The target is a ribosomal protein S18 acetylase RimI-like enzyme from Bacillales.

Target sequence: MEEVRIVNDLTDVDWEELQSLFHAVGWDRPSAEKLKIAFTSSYLVSLAYLDGKLIGCGRVISDGQFYGSIYDVIVHPLYQGNKIGKKVMDNILHKMSDIPFIHLTATHGKEGFYNKLGLRKHKTAMARYLDANKEKEYLE

Starting nanobody, numbered sequentially along the chain: QVQLVESGGGLVQAGGSLRLSCAASGFTLSKYEAYWYRQAPGKEREWVAAIDEDGSRTEYADSVKGRFTISRDNAKNTVYLQMNSLKPEDTAVYYCYVVDSSRYWGQGTQVTVSA

Folding the sequences together gives this model.
């Protein structure tokens, strides 16, 4: 019986495999090189493996003191029944337990998932997108 | 040299069925996971269904669960999408996609569902 392993370092990351994970969820623009830069620059990474296959990830941008922003919480489409998103988020929230403010922006329909993890809608969040389609989709 | 060619799209009444095919050439499809995506006018491309290399694991977007079935015939180097109980909301260009370190998309096939 195989269990999900959570890894918090980049030592053995296959960057092409990470790119394939992004591609699997329809994010078809990131190059492996840009993903390497982004993940290497992150304060915290959470990588989920099942039987040696990368099946989920998440990353945090933070000063390590006051603020953290969670990005790229991704679950491989073929592995939806393994609670991968929860495992990644539990790992992140545990490691960030002494940071006073953690936030993210949820994609449509995922608010309930994050609510169950203790995150609530922020009353005064402000955002800007350069992409007009995302502006229309997510901003008032 | 590598090609994915979708076929089987068309115009269909709501409640009808279509079967899409994606034929691969220039590589062995059985080595890779395969996916169907769709894109309606003015919307981002969205995932529809996925199948692993030997067909033993499949998954579907919530909006199509119970109506669509992905399958593969590795001997014919082809992936299929059986679409039943079609709704006007299913109208889109459907794309076949193979996931490896290189991105391979087909040209797409139009599906139009009339009320």
């Amino acid at each position: 019986m195989e269990e999900v392993r959570i890894v918090n370092d980049l030592t053995d990351v296959d960057w092409e495999e990470l790119q394939s994970l992004f591609h699997a969820v329809g994010w078809d623009r990131p190059s492996a090189e840009k993903l390497k830069i982004a993940f290497t620059s992150s304060y915290l990474v959470s990588l989920a493996y099942l039987d040696g296959k990368l099946i989920g990830c998440g990353r945090v941008i933070s000063d390590g003191q006051f603020y953290g922003s969670i990005y790229d919480v991704i679950v491989h489409p073929l592995y939806q029944g393994n609670k991968i998103g929860k495992k990644v988020m539990d790992n992140i929230l545990h490691k960030m337990s002494d940071i006073p403010f953690i936030h993210l922006t949820a994609t449509h329909g995922k608010e309930g998932f994050y609510n169950k993890l203790g995150l609530r809608k922020h009353k005064t969040a402000m955002a800007r997108y350069l992409d007009a389609n995302k502006e229309k989709e997510y901003l008032e | 040299q590598v090609q994915l060619v979708e076929s089987g799209g068309g115009l269909v009444q709501a409640g009808g069925s279509l079967r899409l095919s994606c034929a691969a050439s220039g590589f062995t499809l059985s080595k890779y996971e395969a996916y169907w995506y769709r894109q309606a006018p003015g919307k981002e491309r969205e995932w529809v269904a996925a199948i692993d290399e030997d067909g033993s694991r499949t998954e579907y977007a919530d909006s199509v669960k119970g109506r669509f079935t992905i399958s593969r015939d590795n001997a014919k180097n082809t992936v299929y999408l059986q679409m039943n109980s079609l709704k006007p909301e299913d109208t889109a260009v459907y794309y076949c996609y193979v996931v490896d370190s290189s991105r391979y998309w087909g040209q797409g096939t139009q599906v139009t569902v009339s009320a």

Every structure and every effect on binding described here comes from computation, with no experiment behind it.

## Trial 1: Glu59 and Tyr97

What happens when the nanobody's glutamate 59 goes to serine and tyrosine 97 to tryptophan? The variant ranks about level with the starting design, which remains the current lead.

In CDR2, Glu59 lies against target Pro77, Leu78 and Gln80. Serine keeps the Leu78 contact and hydrogen-bonds to the Pro77 backbone. In CDR3, tryptophan gives up tyrosine's hydrogen bond to target His23 but rests on both His23 and Ala24. The gains and losses may cancel.

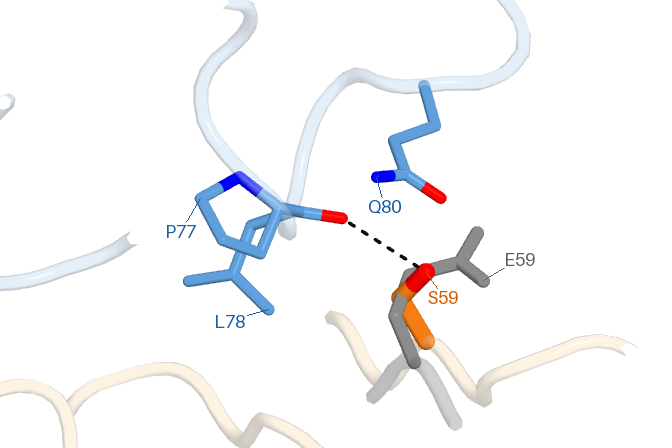
Glutamate 59 to serine beside target Pro77, Leu78 and Gln80, with the old side chain gray, the new one orange and target residues blue. The close-ups each come from a single predicted structure, whose polar contacts are dashed; the text counts only contacts that most of the models share.

## Trial 2: Glu33 and Ile51

How does the lead take glutamate 33 to arginine with isoleucine 51 to leucine? It becomes a far poorer predicted binder.

Glu33, in CDR1, forms a salt bridge with target Lys53, hydrogen-bonds to His76 and touches Leu78, while Ile51 in CDR2 only grazes Leu78. The variant cannot be placed reliably on the target, so its contacts are unknown. Putting a positive charge opposite the target's lysine is the likelier problem.

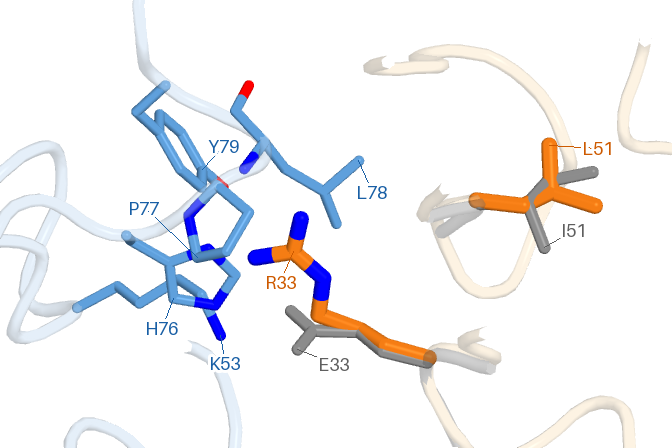
Glutamate 33 to arginine and isoleucine 51 to leucine, overlaid on the lead's pose near target Lys53, His76 and Leu78.

## Trial 3: Tyr97 and Asp100

What about tyrosine 97 to phenylalanine and aspartate 100 to phenylalanine, both in CDR3? This pair ranks far lower, with no dependable pose.

Phenylalanine lacks the hydroxyl for Tyr97's bond to target His23, but that bond was also lost in trial 1 without an overall cost. Asp100 bonds to target Ser20 through its backbone, and a bulky, oily replacement might disturb that loop.

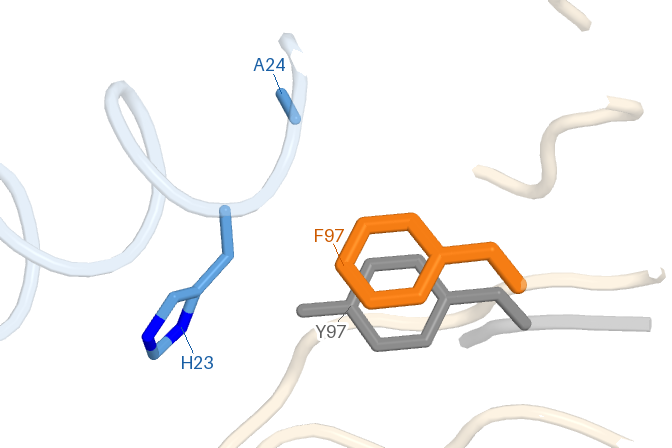
Tyrosine 97 to phenylalanine beside target His23 and Ala24.

## Trial 4: Glu33 and Arg57

Where do glutamate 33 to aspartate and arginine 57 to aspartate leave the design? They leave it far below the lead, its placement uncertain.

Aspartate keeps the charge at 33 but is one carbon shorter, so it may not reach target Lys53 and His76. In CDR2, Arg57 lies along target Leu78 and Tyr79, a surface that a short acid would probably cover poorly.

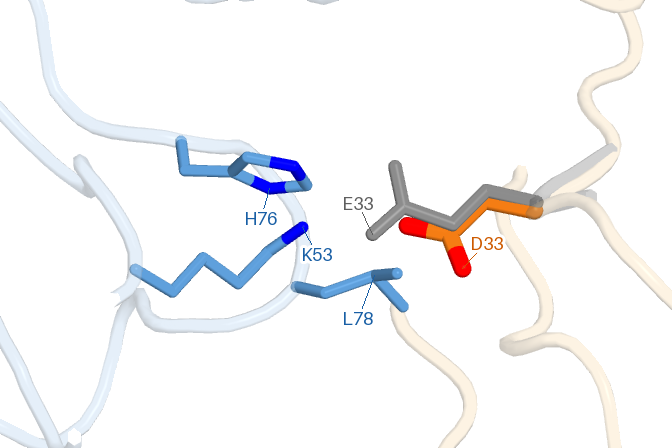
Glutamate 33 to aspartate, overlaid on the lead's pose by target Lys53, His76 and Leu78.

## Trial 5: Glu59 and Arg103

What comes of glutamate 59 to tyrosine and arginine 103 to tryptophan? The result is a much poorer predicted binder.

The lead's Arg103, in CDR3, touches target His23 and holds Asp28 by a salt bridge and a bond to its backbone. Tryptophan cannot supply that charge, and tyrosine at 59 may crowd target Pro77 and Leu78. Without a trustworthy pose, the cause stays open.

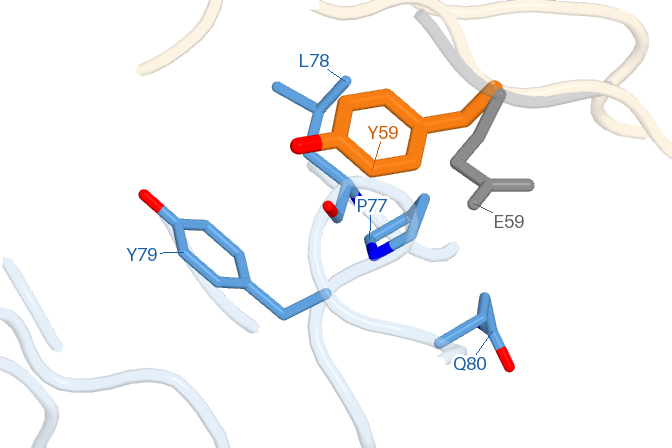
Glutamate 59 to tyrosine, overlaid on the lead's pose by target Pro77, Leu78, Tyr79 and Gln80.

## Trial 6: Glu33 and Asp100

How does glutamate 33 to aspartate fare alongside aspartate 100 to arginine? The variant ranks far lower, and no clear binding mode emerges.

The shorter acid may weaken the link to target Lys53, while arginine reverses a charge on the loop that meets target Ser20. Either could be responsible.

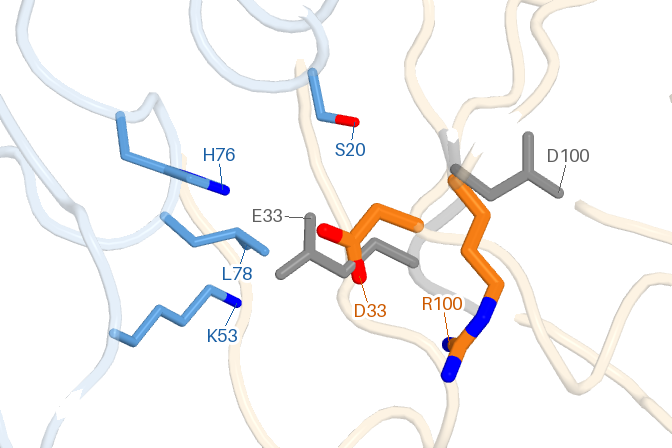
Glutamate 33 to aspartate and aspartate 100 to arginine, with target Ser20, Lys53, His76 and Leu78.

## Trial 7: Glu33, Ala50 and Thr58

What follows from glutamate 33 to tyrosine, alanine 50 to proline and threonine 58 to leucine? The trio ranks lower than the lead.

Tyrosine removes the charge that pairs with target Lys53. In CDR2, Ala50 sits against target Leu78, and proline could distort its strand, while Thr58 hardly reaches Leu78. The pose is too uncertain to confirm either explanation.

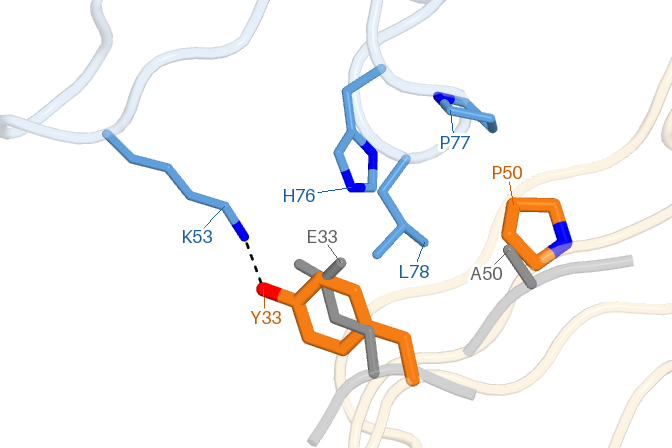
Glutamate 33 to tyrosine and alanine 50 to proline, with target Lys53, His76, Pro77 and Leu78.

## Trial 8: Tyr35, Arg57 and Tyr97

What is the effect of tyrosine 35 to arginine, arginine 57 to histidine and tyrosine 97 to alanine? Together they make a far poorer predicted binder that cannot be positioned with confidence.

Tyr35, in CDR1, rests on target Ala24 and Pro77, a nonpolar patch that probably suits a charge badly. The other two mutations shorten side chains that contact target Leu78, Tyr79 and His23.

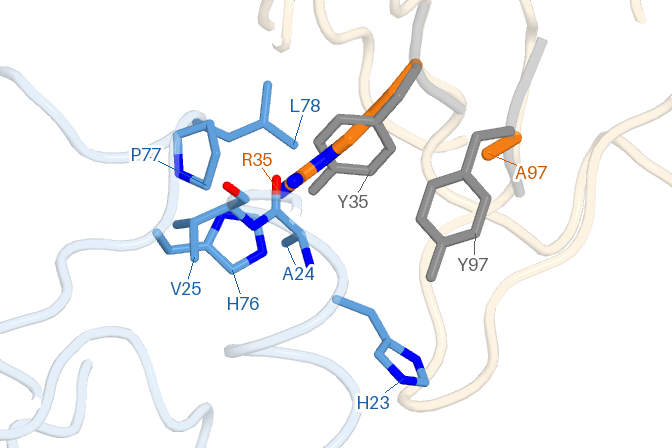
Tyrosine 35 to arginine and tyrosine 97 to alanine, overlaid on the lead's pose near target His23, Ala24 and Pro77.

## Trial 9: Glu33 and Ser101

And glutamate 33 to aspartate with serine 101 to asparagine? This variant ranks lower, and its pose is unresolved.

Ser101, in CDR3, touches target Glu16, and asparagine is a modest polar enlargement. Suspicion falls more on Asp33, which has now accompanied a drop with three different partners.

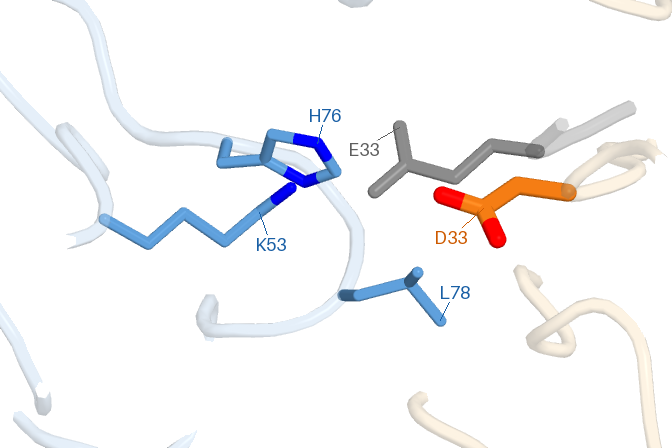
Glutamate 33 to aspartate beside target Lys53, His76 and Leu78.

## Trial 10: Tyr97 and Arg103

How do tyrosine 97 to asparagine and arginine 103 to lysine compare with the lead? They rank about the same, so the lead is unchanged.

Neither new residue keeps a steady contact, which ends their links to target His23 and Asp28. In the framework, Tyr37 gains contact with target Ala24 but loses its bond to the Gly26 backbone, and Trp47 picks up target Val25. The original side chains at 97 and 103 seem dispensable.

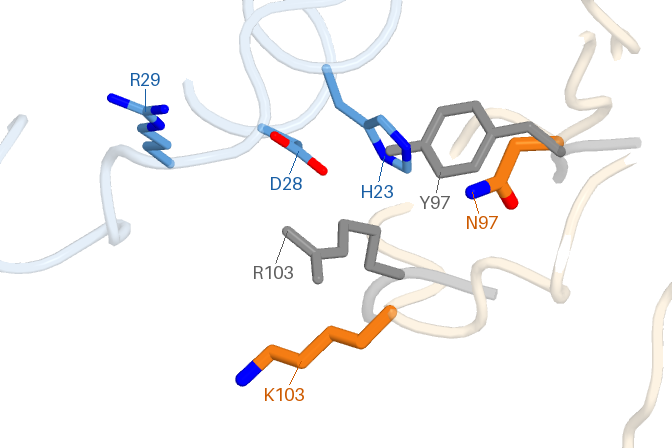
Arginine 103 to lysine and tyrosine 97 to asparagine, with target His23, Asp28 and Arg29.

## Trial 11: Tyr35 and Ser101

What does tyrosine 35 to asparagine do together with serine 101 to asparagine? The design ranks much lower and finds no convincing pose.

A small polar amide at 35 would probably cover target Ala24 and Pro77 poorly. The change at 101, near target Glu16, cannot be judged separately here.

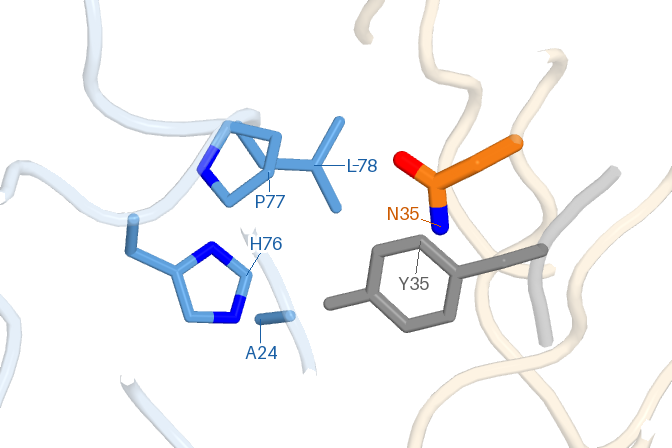
Tyrosine 35 to asparagine beside target Ala24, His76, Pro77 and Leu78.

## Trial 12: Glu33 and Tyr97

What if glutamate 33 to arginine is paired with tyrosine 97 to tryptophan? The pair gives a far poorer predicted binder, with no reliable placement.

Tryptophan was tolerated next to target His23 in trial 1. That points to Arg33, which would plausibly repel target Lys53 where glutamate attracts it.

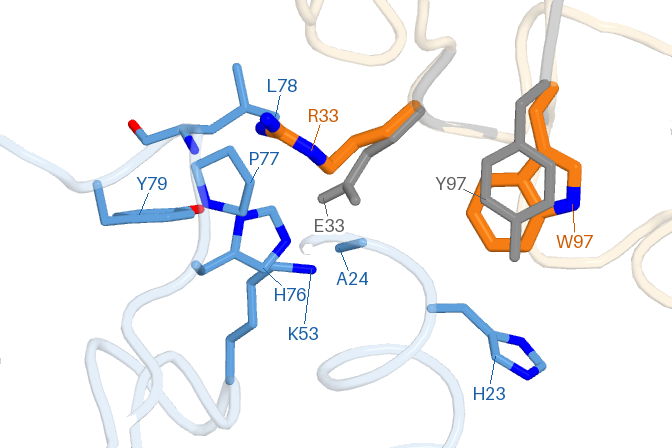
Glutamate 33 to arginine and tyrosine 97 to tryptophan, overlaid on the lead's pose near target His23, Ala24, Lys53 and His76.

## Trial 13: Glu33, Ala50 and Arg57

Where does a variant with glutamate 33 to aspartate, alanine 50 to isoleucine and arginine 57 to valine land? It ranks far below the lead.

All three original residues contact target Leu78. Isoleucine may crowd it, valine may not extend to Tyr79, and aspartate may fall short of Lys53. The uncertain pose leaves these as guesses.

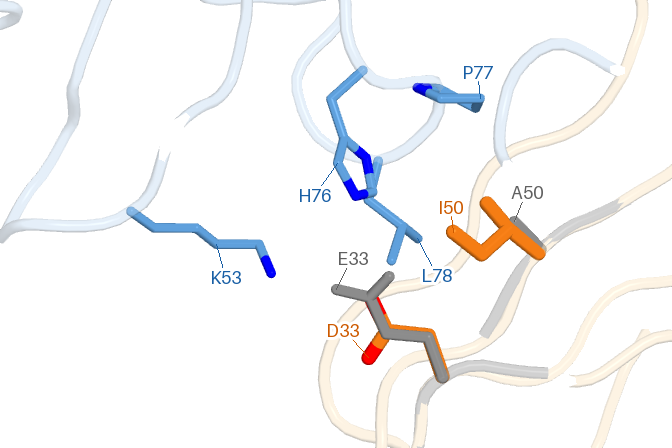
Glutamate 33 to aspartate and alanine 50 to isoleucine, overlaid on the lead's pose by target Lys53, His76, Pro77 and Leu78.

## Trial 14: Tyr35 and Tyr97

What happens with tyrosine 35 to isoleucine and tyrosine 97 to arginine? The variant is a far better predicted binder and becomes the current lead, carrying both mutations forward.

Ile35 keeps tyrosine's contacts with target Ala24 and Pro77, using a compact hydrophobic side chain. Arg97 loses the hydrogen bond to target His23 and only brushes His23 and Asp28.

Elsewhere, Tyr37 trades its bond to target Gly26 for contact with Ala24. Glu44 gains a backbone hydrogen bond with target Glu137, and Ser101 gains one with target Ser20, which Val99 no longer touches. The nanobody may be seating better overall, but neither mutation can be credited alone.

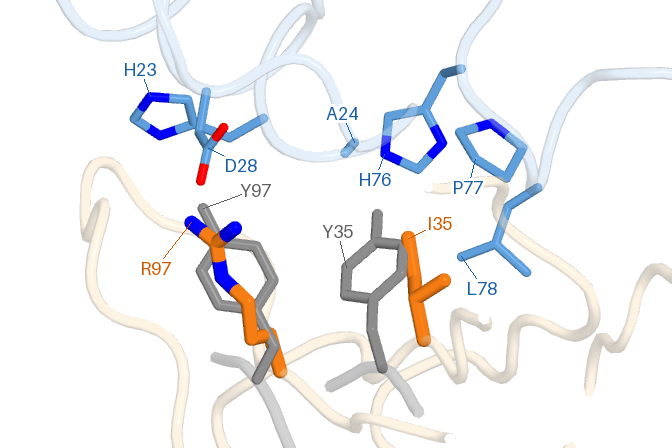
Tyrosine 35 to isoleucine and tyrosine 97 to arginine, with target His23, Ala24, Asp28 and Pro77.

## Trial 15: Thr58, Ser101 and Arg103

How does this lead respond to threonine 58 to tyrosine, serine 101 to asparagine and arginine 103 to proline? It ranks higher, and all three mutations are kept.

Where Ser101 had a backbone bond to target Ser20, Asn101 touches target Glu16 and Gln19, hydrogen-bonds to Gln19 and makes a backbone bond with His23. Tyr58, like threonine, scarcely meets target Leu78. Pro103 only skims target His23 and Asp28, giving up arginine's bonds to the Asp28 and Arg29 backbone. The backbone bonds from Glu44 to target Glu137 and Asp100 to target Ser20 also go.

Asn101's new contacts are the most visible gain, though they are not tested in isolation. Its earlier appearances in lower-ranked variants may reflect the accompanying changes at 33 and 35.

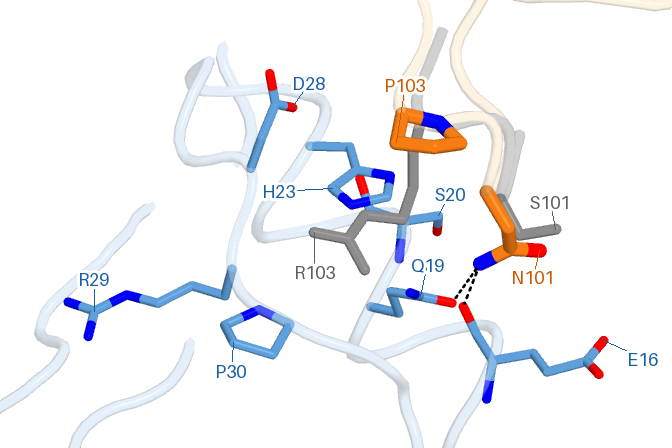
Serine 101 to asparagine and arginine 103 to proline, with target Glu16, Gln19, Ser20, His23, Asp28 and Arg29.

## What the predictions favor

The best design overall comes from trial 15 and combines Ile35, Tyr58, Arg97, Asn101 and Pro103. It ranks far above the start, and its predicted interface is moderately confident.

Final sequence: QVQLVESGGGLVQAGGSLRLSCAASGFTLSKYEAIWYRQAPGKEREWVAAIDEDGSRYEYADSVKGRFTISRDNAKNTVYLQMNSLKPEDTAVYYCRVVDNSPYWGQGTQVTVSA

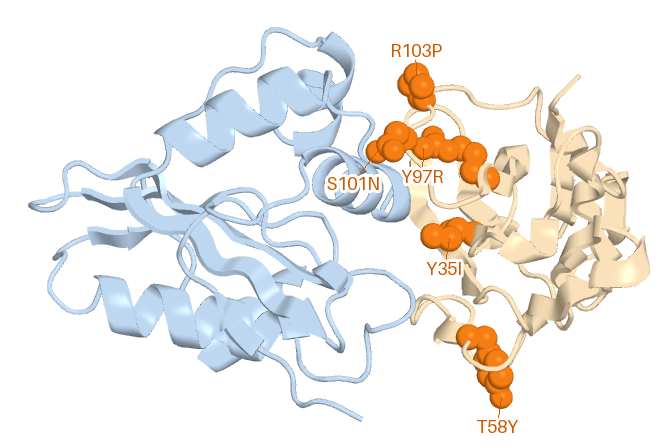
The whole final complex, with the target pale blue, the nanobody pale orange and side chains that differ from the start as orange spheres.

The predictions favor glutamate at nanobody position 33, reaching target Lys53 and His76. Every variant that replaces it ranks lower, even with aspartate, though always alongside other mutations.

Target Ala24, Pro77 and Leu78 appear to want close nonpolar contact, supplied by Ile35, Tyr37, Trp47, Ala50 and the long side chains of Arg57 and Glu59. Tyr37 also hydrogen-bonds to the target backbone at His23 and Ala24.

Around CDR3, the favored contacts are largely polar. Asn101 bonds to target Gln19 and His23, and in the final model target Asp28 forms a salt bridge with Arg97 and a hydrogen bond with Trp105. Position 103 need not be charged.

On this evidence, all from combined mutations, avoid shortening, neutralizing or reversing the acid at 33, and avoid arginine or asparagine at 35. Enlarging Ala50, shortening Arg57 and putting bulky residues at 100 also appear only in poorer predicted binders.